# Side-chain swaps in a minibinder against a DinB-like protein

The target was a DinB-like domain-containing protein from Thermogemmatispora: MKAMTNEARQFSSEFDHIAHEALQLLQQVPAALLDHPFPTPESYSIFMLATYLVEVGEFWIVGQIGKRPQPSPSLAEFCAAGTLPALIARYQRWLKEVHDILDRLPNEALDEPLAFALAPGGLAQIASMTARACLQQAIRHCGLILEHMRTLSRSLLSSTGEEPAANTPGVSATAEERQSQDGQT

The starting design was a 64-residue minibinder: MLLANPYSVLQAAEMGLTYEEVVEAFKEEVKEEVKEKGLTEEDVRFLNRRFRIGLDVAFPDERR

The predicted pose of the binder on its target:
């Protein structure tokens, strides 16, 4: 029995949670809004954010810790976007790889330095990090991306004024906007 | 590499680089890539968009 088995399972559980929350959000957002650009120039969509999240996870867990070859993302691939079913399948495959890699990670491997945790693109001053530090960083980064997806989703739904189709009485809510309550006290 | 690598902006923030330092490094990298690879306007727009994702996530207090 390896002394670090429970820690590796906790990491896998964190990635499960983040991935399932991201997929849940993608399925709850109306399909027309998934590719809706944020309203300013150089805008991005919720779909692009979700793609970015899984790319971070694949790079760190599958690439750096798992030592598995990763296809380099290309401008053409990101611009083509893909479909929601393909992205869901990508998340599911990523999670299977995360569990396979982390569930078999020996205790000593968590404390081993990654020899090339580089920041490409001119920030080549990245010092090496332990596998544990990389996992903690990856969880933190994927979590930040997920939280940004939530923020953007709330903003887009609020700006459209549209309600989910399952409920019809949204019109009566307009009377509540008079909460200034003149003369209340 | 900043331009396409999903970890580099977030990792730069973890290393303690400031928002301004990351933005300046990105601008220089784009200039060099345009010169060396002849990137189109659409390529640069895509790179700016992806970079904006990283900035907004890594530096939420500096968001637009």
């Amino acid at each position: 029995m390896k002394a670090m088995t429970n820690e590796a399972r906790q990491f896998s559980s964190e990635f499960d949670h983040i991935a399932h929350e991201a997929l849940q959000l993608l399925q709850q957002v109306p399909a027309a809004l998934l590719d809706h650009p944020f309203p300013t120039p150089e805008s991005y969509s919720i779909f692009m954010l979700a793609t970015y999240l899984v790319e971070v996870g694949e790079f760190w867990i599958v690439g750096q810790i798992g030592k598995r070859p990763q296809p380099s993302p290309s401008l053409a691939e990101f611009c083509a976007a893909g479909t929601l079913p393909a992205l869901i399948a990508r998340y599911q495959r990523w999670l299977k790889e995360v569990h396979d890699i982390l569930d078999r990670l020996p205790n000593e491997a968590l404390d081993e330095p990654l020899a090339f945790a580089l920041a490409p693109g001119g920030l080549a001053q990245i010092a090496s990090m332990t596998a544990r530090a990389c996992l903690q960083q990856a969880i933190r980064h994927c979590g930040l991306i997920l939280e940004h997806m939530r923020t953007l989703s709330r903003s887009l739904l609020s700006s459209t004024g549209e309600e989910p189709a399952a409920n019809t009485p949204g019109v009566s809510a307009t009377a509540e906007e008079r909460q200034s309550q003149d003369g209340q006290t | 590499m900043l331009l396409a690598n999903p970890y580099s902006v977030l990792q730069a923030a973890e290393m303690g680089l400031t928002y301004e330092e990351v933005v300046e490094a990105f601008k220089e990298e784009v200039k060099e890539e345009v010169k060396e690879k002849g990137l189109t306007e659409e390529d640069v727009r895509f790179l700016n968009r992806r970079f904006r994702i990283g900035l907004d996530v890594a530096f939420p207090d500096e968001r637009r």

The site was largely helical. In the starting model, binder helix 1 lay against target F59, W60 and H141, while helix 3 ran from target L75 and F78, past Y44 and Y52, to L144, I145 and H148. Nothing was assayed; every structure and every effect on binding came from computation.

## Round 1: E29→G

On a quick computational pass, E29→G seemed binding-neutral. The glutamate, in binder helix 2, had only grazed target G121, and glycine made no lasting contact, so there was probably little to lose. The starting design stayed.

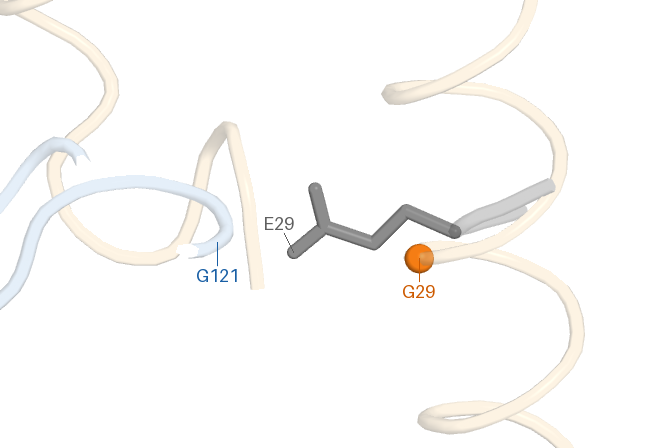
E29→G near target G121, with the old side chain gray, the new one orange and the target blue. In every panel, a dashed line is a polar contact in that particular model; the text counts only contacts that most of the models share.

## Round 2: L2→I, P6→E, R52→K

These swaps were predicted to leave the binder about as able to bind, and were not kept. Binder position 2 lost a faint touch on target P120, while K52 rested on target Y44 as arginine had. E6, in the N-terminal loop, brought a like charge near target E55 but preserved the backbone hydrogen bond to target Y52.

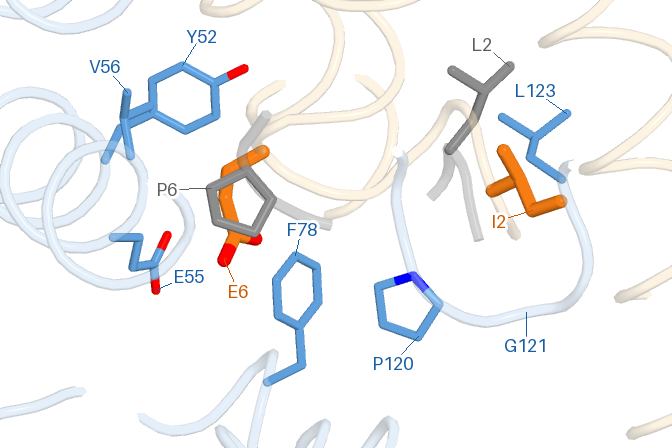
P6→E and L2→I, with target Y52, E55 and P120.

## Round 3: P6→R

Predicted affinity for P6→R stayed about the same. The arginine retained the backbone bond to target Y52, formed a salt bridge with target E55 and traded packing on Y52 for F78. Since neither charge had made much difference, I inferred that pairing with E55 from here was worth little. Proline stayed.

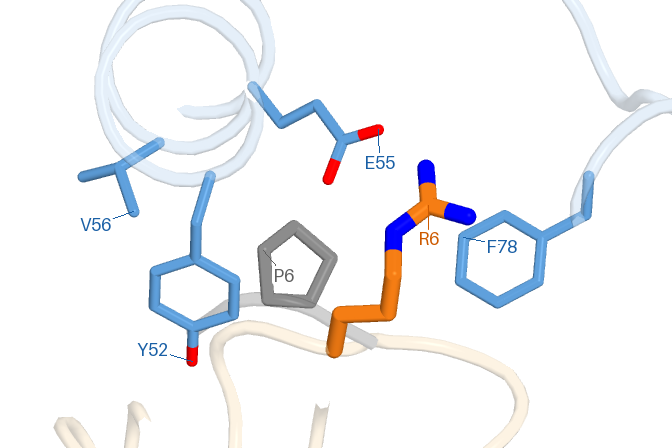
P6→R among target Y52, E55, V56 and F78.

## Round 4: V57→Y

Carrying V57→Y, the binder was predicted to bind far worse than the best design so far. The valine, in helix 3, had nestled against target L144, I145 and H148. With tyrosine, the complex could not be modelled reliably, plausibly because the ring was too large for that space. The swap was dropped.

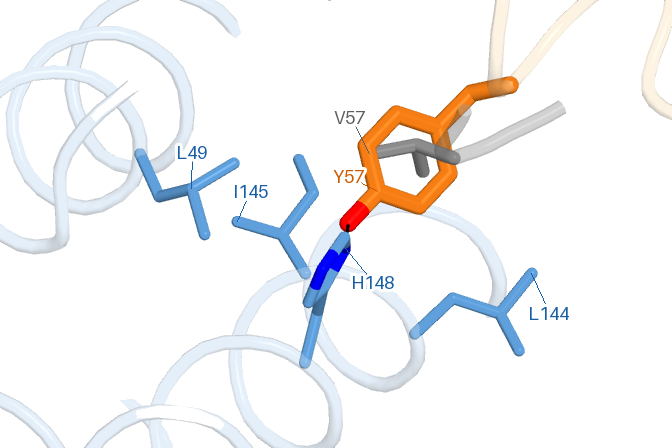
V57→Y beside target L49, L144, I145 and H148.

## Round 5: P6→A, F46→M, I53→F

In the model, this trio seemed to hurt binding badly, and it was discarded. Binder A6 lost the backbone bond to target Y52. In helix 3, M46 touched target M48 instead of L75, F78 and C79, while the bulkier F53 left M48 and reached I145 and H148. The whole binder shifted, and no single swap could be blamed.

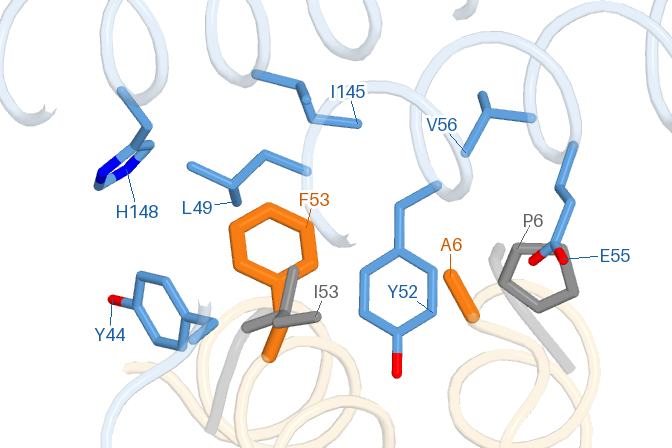
I53→F and P6→A, with target Y44, L49, Y52, I145 and H148.

## Round 6: L2→P, N48→S

The L2→P, N48→S variant was predicted to bind better, and became the best design so far. Binder position 2 exchanged a glancing contact with target P120 for one with A119, and position 48 let go of target E42. Neither change explained the gain, though new packing appeared elsewhere: binder A4 on target F78, Q11 on F116, and F46 on M48.

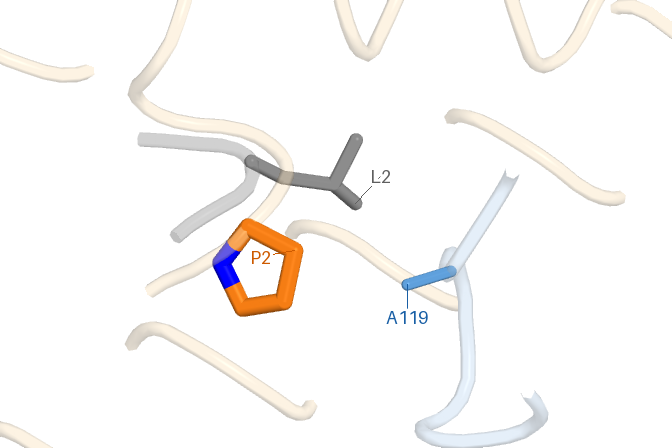
L2→P near target A119, with the old binder laid onto the new pose.

## Round 7: L10→N, E14→K, R50→A

Predicted affinity for this combination fell steeply, and it was set aside. Binder L10 had lain on target H141, E14 on Q137, and R50 on F78 while salt-bridging E55. No dependable pose emerged afterwards. Losing that bridge, putting lysine near target R140, or shortening the side chain at 10 could each have contributed.

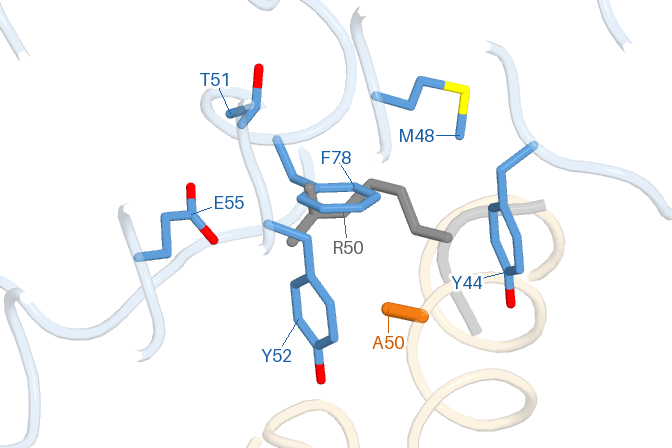
R50→A, with target M48, Y52, E55 and F78.

## Round 8: Y7→V

With Y7→V alone, the binder was expected to bind better, and the swap was carried forward. In the preceding best design, this helix 1 tyrosine had contacted only target F59; valine reached V56, F59 and W60. The compact, branched side chain apparently fitted this hydrophobic patch more closely than the large ring.

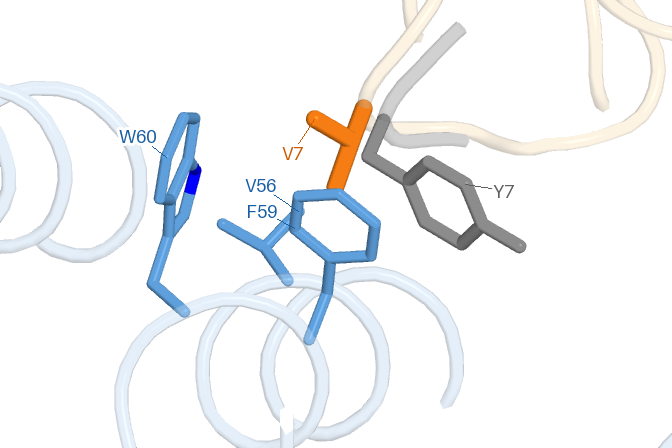
Y7→V against target V56, F59 and W60.

## Round 9: A12→L, F46→Y

By computation, A12→L with F46→Y looked binding-neutral, and neither was retained. Binder A12 had sat against target P120, whereas leucine merely brushed P120 and L123. Binder Y46 met target M48 and C79 just as phenylalanine had, suggesting that the ring did the work and the hydroxyl added little.

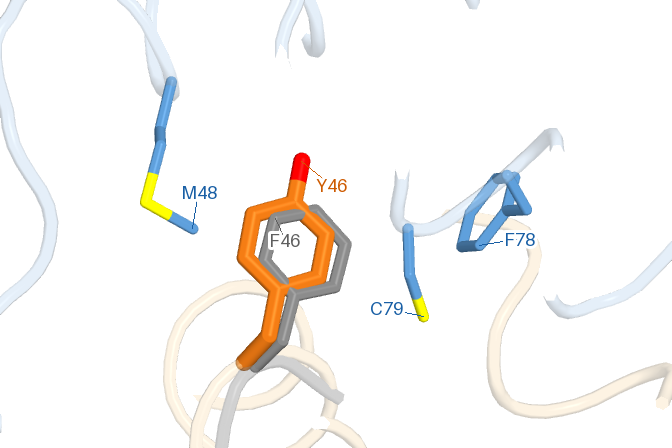
F46→Y beside target M48, F78 and C79.

## Round 10: Q11→M, I53→L, D56→K

These swaps were predicted to leave the binder much less able to bind, and were dropped. Binder M11 still lay on target F116 and L118, but moved from W60 to F59 and lost glutamine's hydrogen bond to Q137. Binder L53 lost target M48, and K56 gave up aspartate's hydrogen bond to target Y44, touching H148 instead. The missing polar bonds were plausible causes, though neither was tested alone.

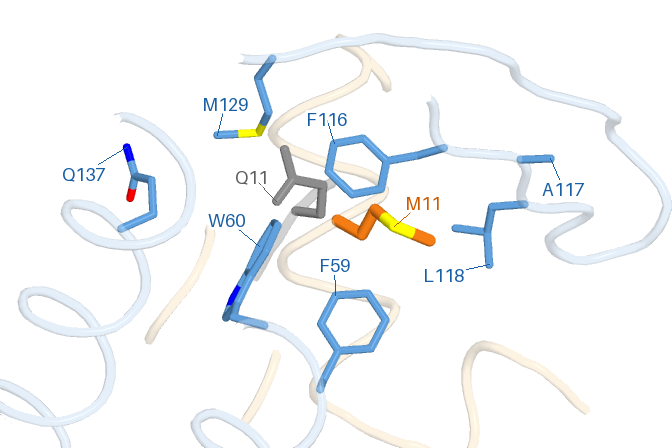
Q11→M among target F59, W60, F116, L118 and Q137.

## Round 11: V7→Y, F46→N, R49→K

Predicted affinity went down for this set, which was not kept. Restoring binder Y7 again left only target F59 in contact, consistent with round 8. The small, polar N46 kept target C79 but lost M48. Binder K49 preserved arginine's packing on target E42, S43 and M48 and added a hydrogen bond to the P41 backbone, evidently too little to compensate.

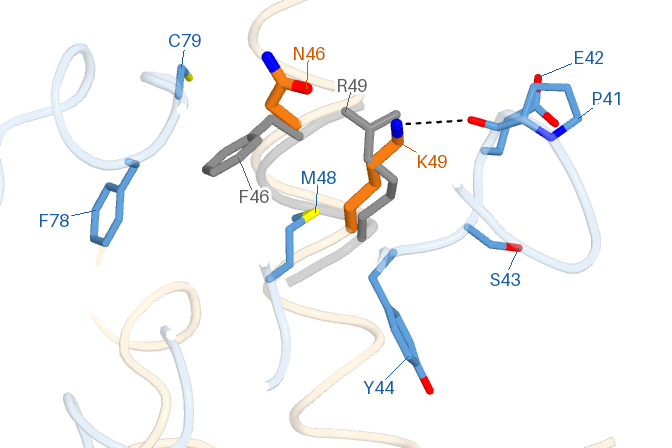
R49→K and F46→N, with target P41, E42, S43, M48 and C79.

## Round 12: E14→A, M15→L, I53→E

Carrying these swaps, the binder was computed to bind far worse, and they were discarded. Binder E14 had salt-bridged target R140 and hydrogen-bonded H141, M15 had touched Q125, and I53 had sat among Y44, M48, L49 and Y52. The variant gave no trustworthy pose. Placing a carboxylate in that greasy cluster was probably costly, but the lost E14 pairing may also have mattered.

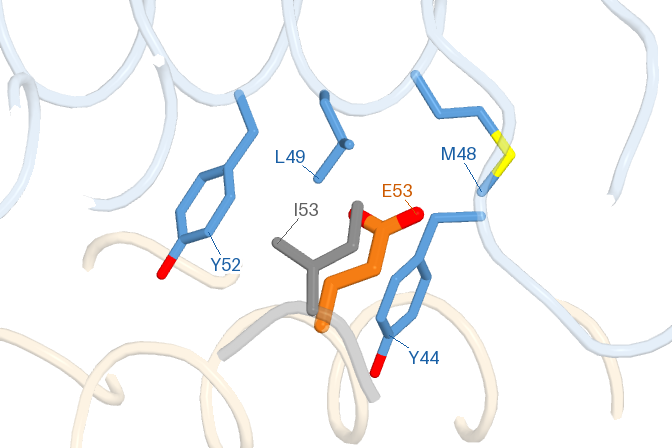
I53→E among target Y44, M48, L49 and Y52.

## Round 13: P6→R, E14→L, V57→A

The modelling suggested that this combination hurt binding severely, and it was left behind. The binder shifted, and its R6 lost the backbone bond to target Y52. Binder L14 traded polar bonds with target R140 and H141 for packing on W60 and M129, while A57 moved from target L144 to H141. P6→R alone had been neutral in the starting design, which pointed tentatively to the other swaps.

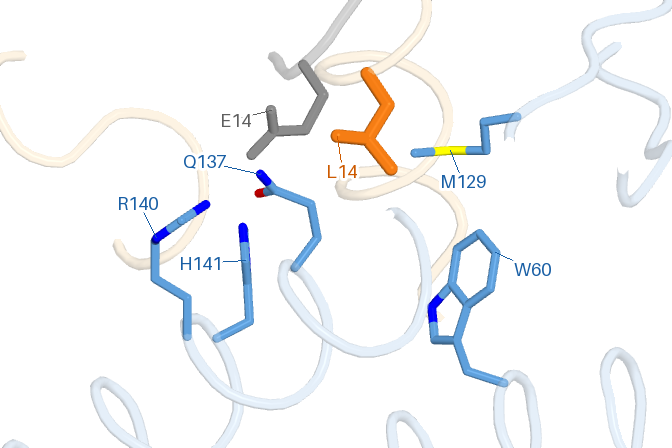
E14→L, with target W60, M129, Q137, R140 and H141.

## Round 14: L10→Q, D43→Q, V57→I

This variant was predicted to bind better, and became the best design so far. Binder Q10 lay on target H141 as leucine had. In helix 3, Q43 settled against target L75 and C79, where aspartate had only skimmed C79. Binder I57 covered target L144, I145 and H148, where valine had by then reached only L144. Elsewhere, binder R49 gained hydrogen bonds to the target's P41 and E42 backbone, although E14 lost H141. Fuller packing along helix 3 was a reasonable explanation, but the credit could not be divided.

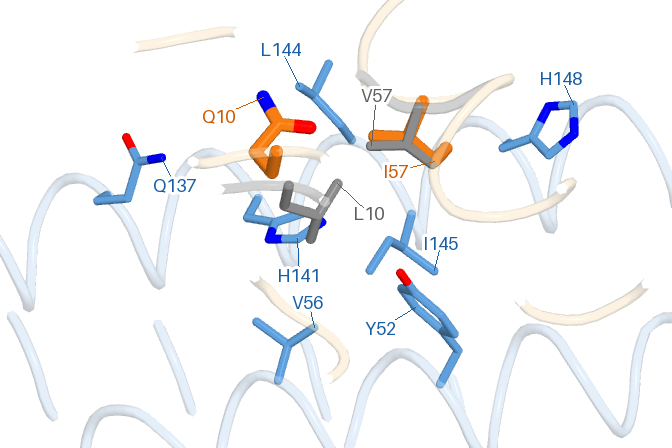
V57→I and L10→Q, with target H141, L144, I145 and H148.

## Round 15: L17→Y, R63→N

Predicted affinity for this pair was essentially unchanged, and it was not adopted. Both positions lay in binder loops. Y17 leaned on target L123 as leucine had, and N63 gave up only a marginal contact with target H148, so the interface changed little.

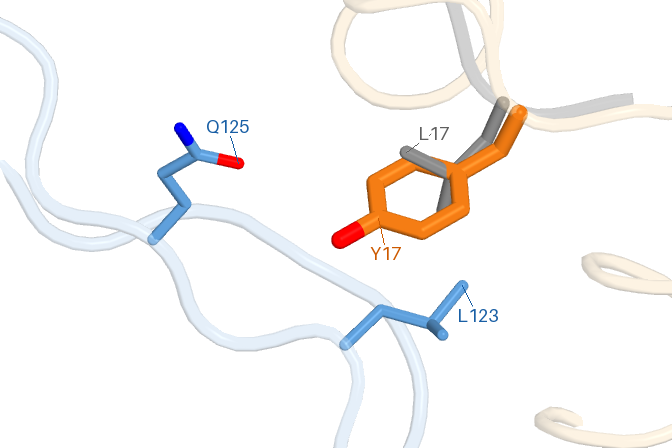
L17→Y near target L123 and Q125.

## Round 16: P6→K, I57→T

With P6→K and I57→T, the binder was predicted to bind far worse, and both were dropped. Binder K6 kept the backbone bond to target Y52. T57 abandoned target L144, I145 and H148 to hydrogen-bond with H141, and binder Q11 lost target W60 and Q137. Given the earlier tolerance of charge at 6, I suspected the smaller, polar threonine.

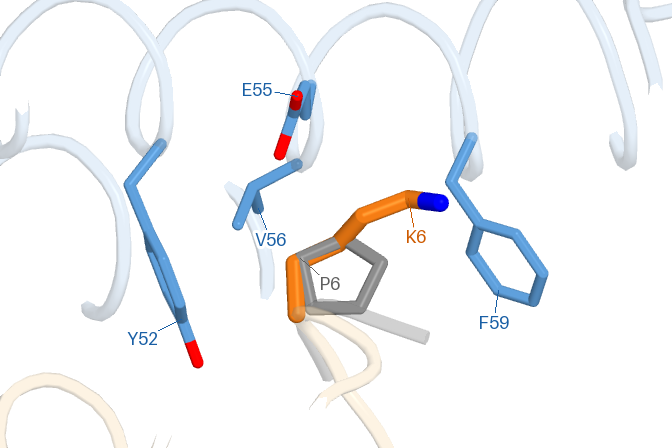
P6→K beside target Y52, E55, V56 and F59.

## The final design

The overall best came from round 14 and carried L2→P, Y7→V, L10→Q, D43→Q, N48→S and V57→I. It was predicted to bind far better than the start, with a confidently modelled interface.

Its sequence was: MPLANPVSVQQAAEMGLTYEEVVEAFKEEVKEEVKEKGLTEEQVRFLSRRFRIGLDIAFPDERR

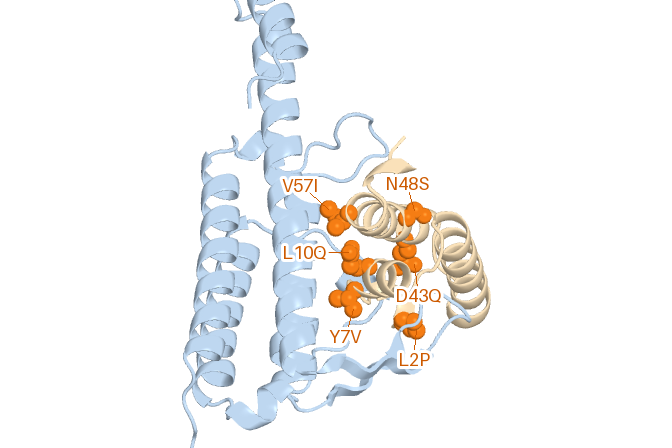
The final complex, with the target pale blue, the binder pale orange and side chains that differ from the start as orange spheres.

## What this target wants

The predictions favored well-fitted hydrophobic side chains over sheer bulk. The clearest case was valine rather than tyrosine at binder 7, against target V56, F59 and W60. Binder 57 suited isoleucine or valine against target L144, I145 and H148; tyrosine fared badly alone, as did alanine and threonine alongside other swaps. Evidence from combined swaps also favored isoleucine at binder 53, among target Y44, M48, L49 and Y52, and an aromatic ring at binder 46, near target M48 and C79.

Around that core, the best model paired binder Q11 with target Q137, R50 with E55, D56 with Y44, and R49 with the P41–E42 backbone, and kept the backbone bond from binder 6 to target Y52. These looked worth preserving, though none was tested alone. Every variant replacing binder E14 also fared poorly, but always with other swaps, and E14 held no steady contact in the final model.

The predictions argued against overfilling or underfilling position 57, putting charge at 53, or trading polar bonds for extra hydrophobic contact. Adding charge at binder 6, or altering 17, 29 or 63, offered little.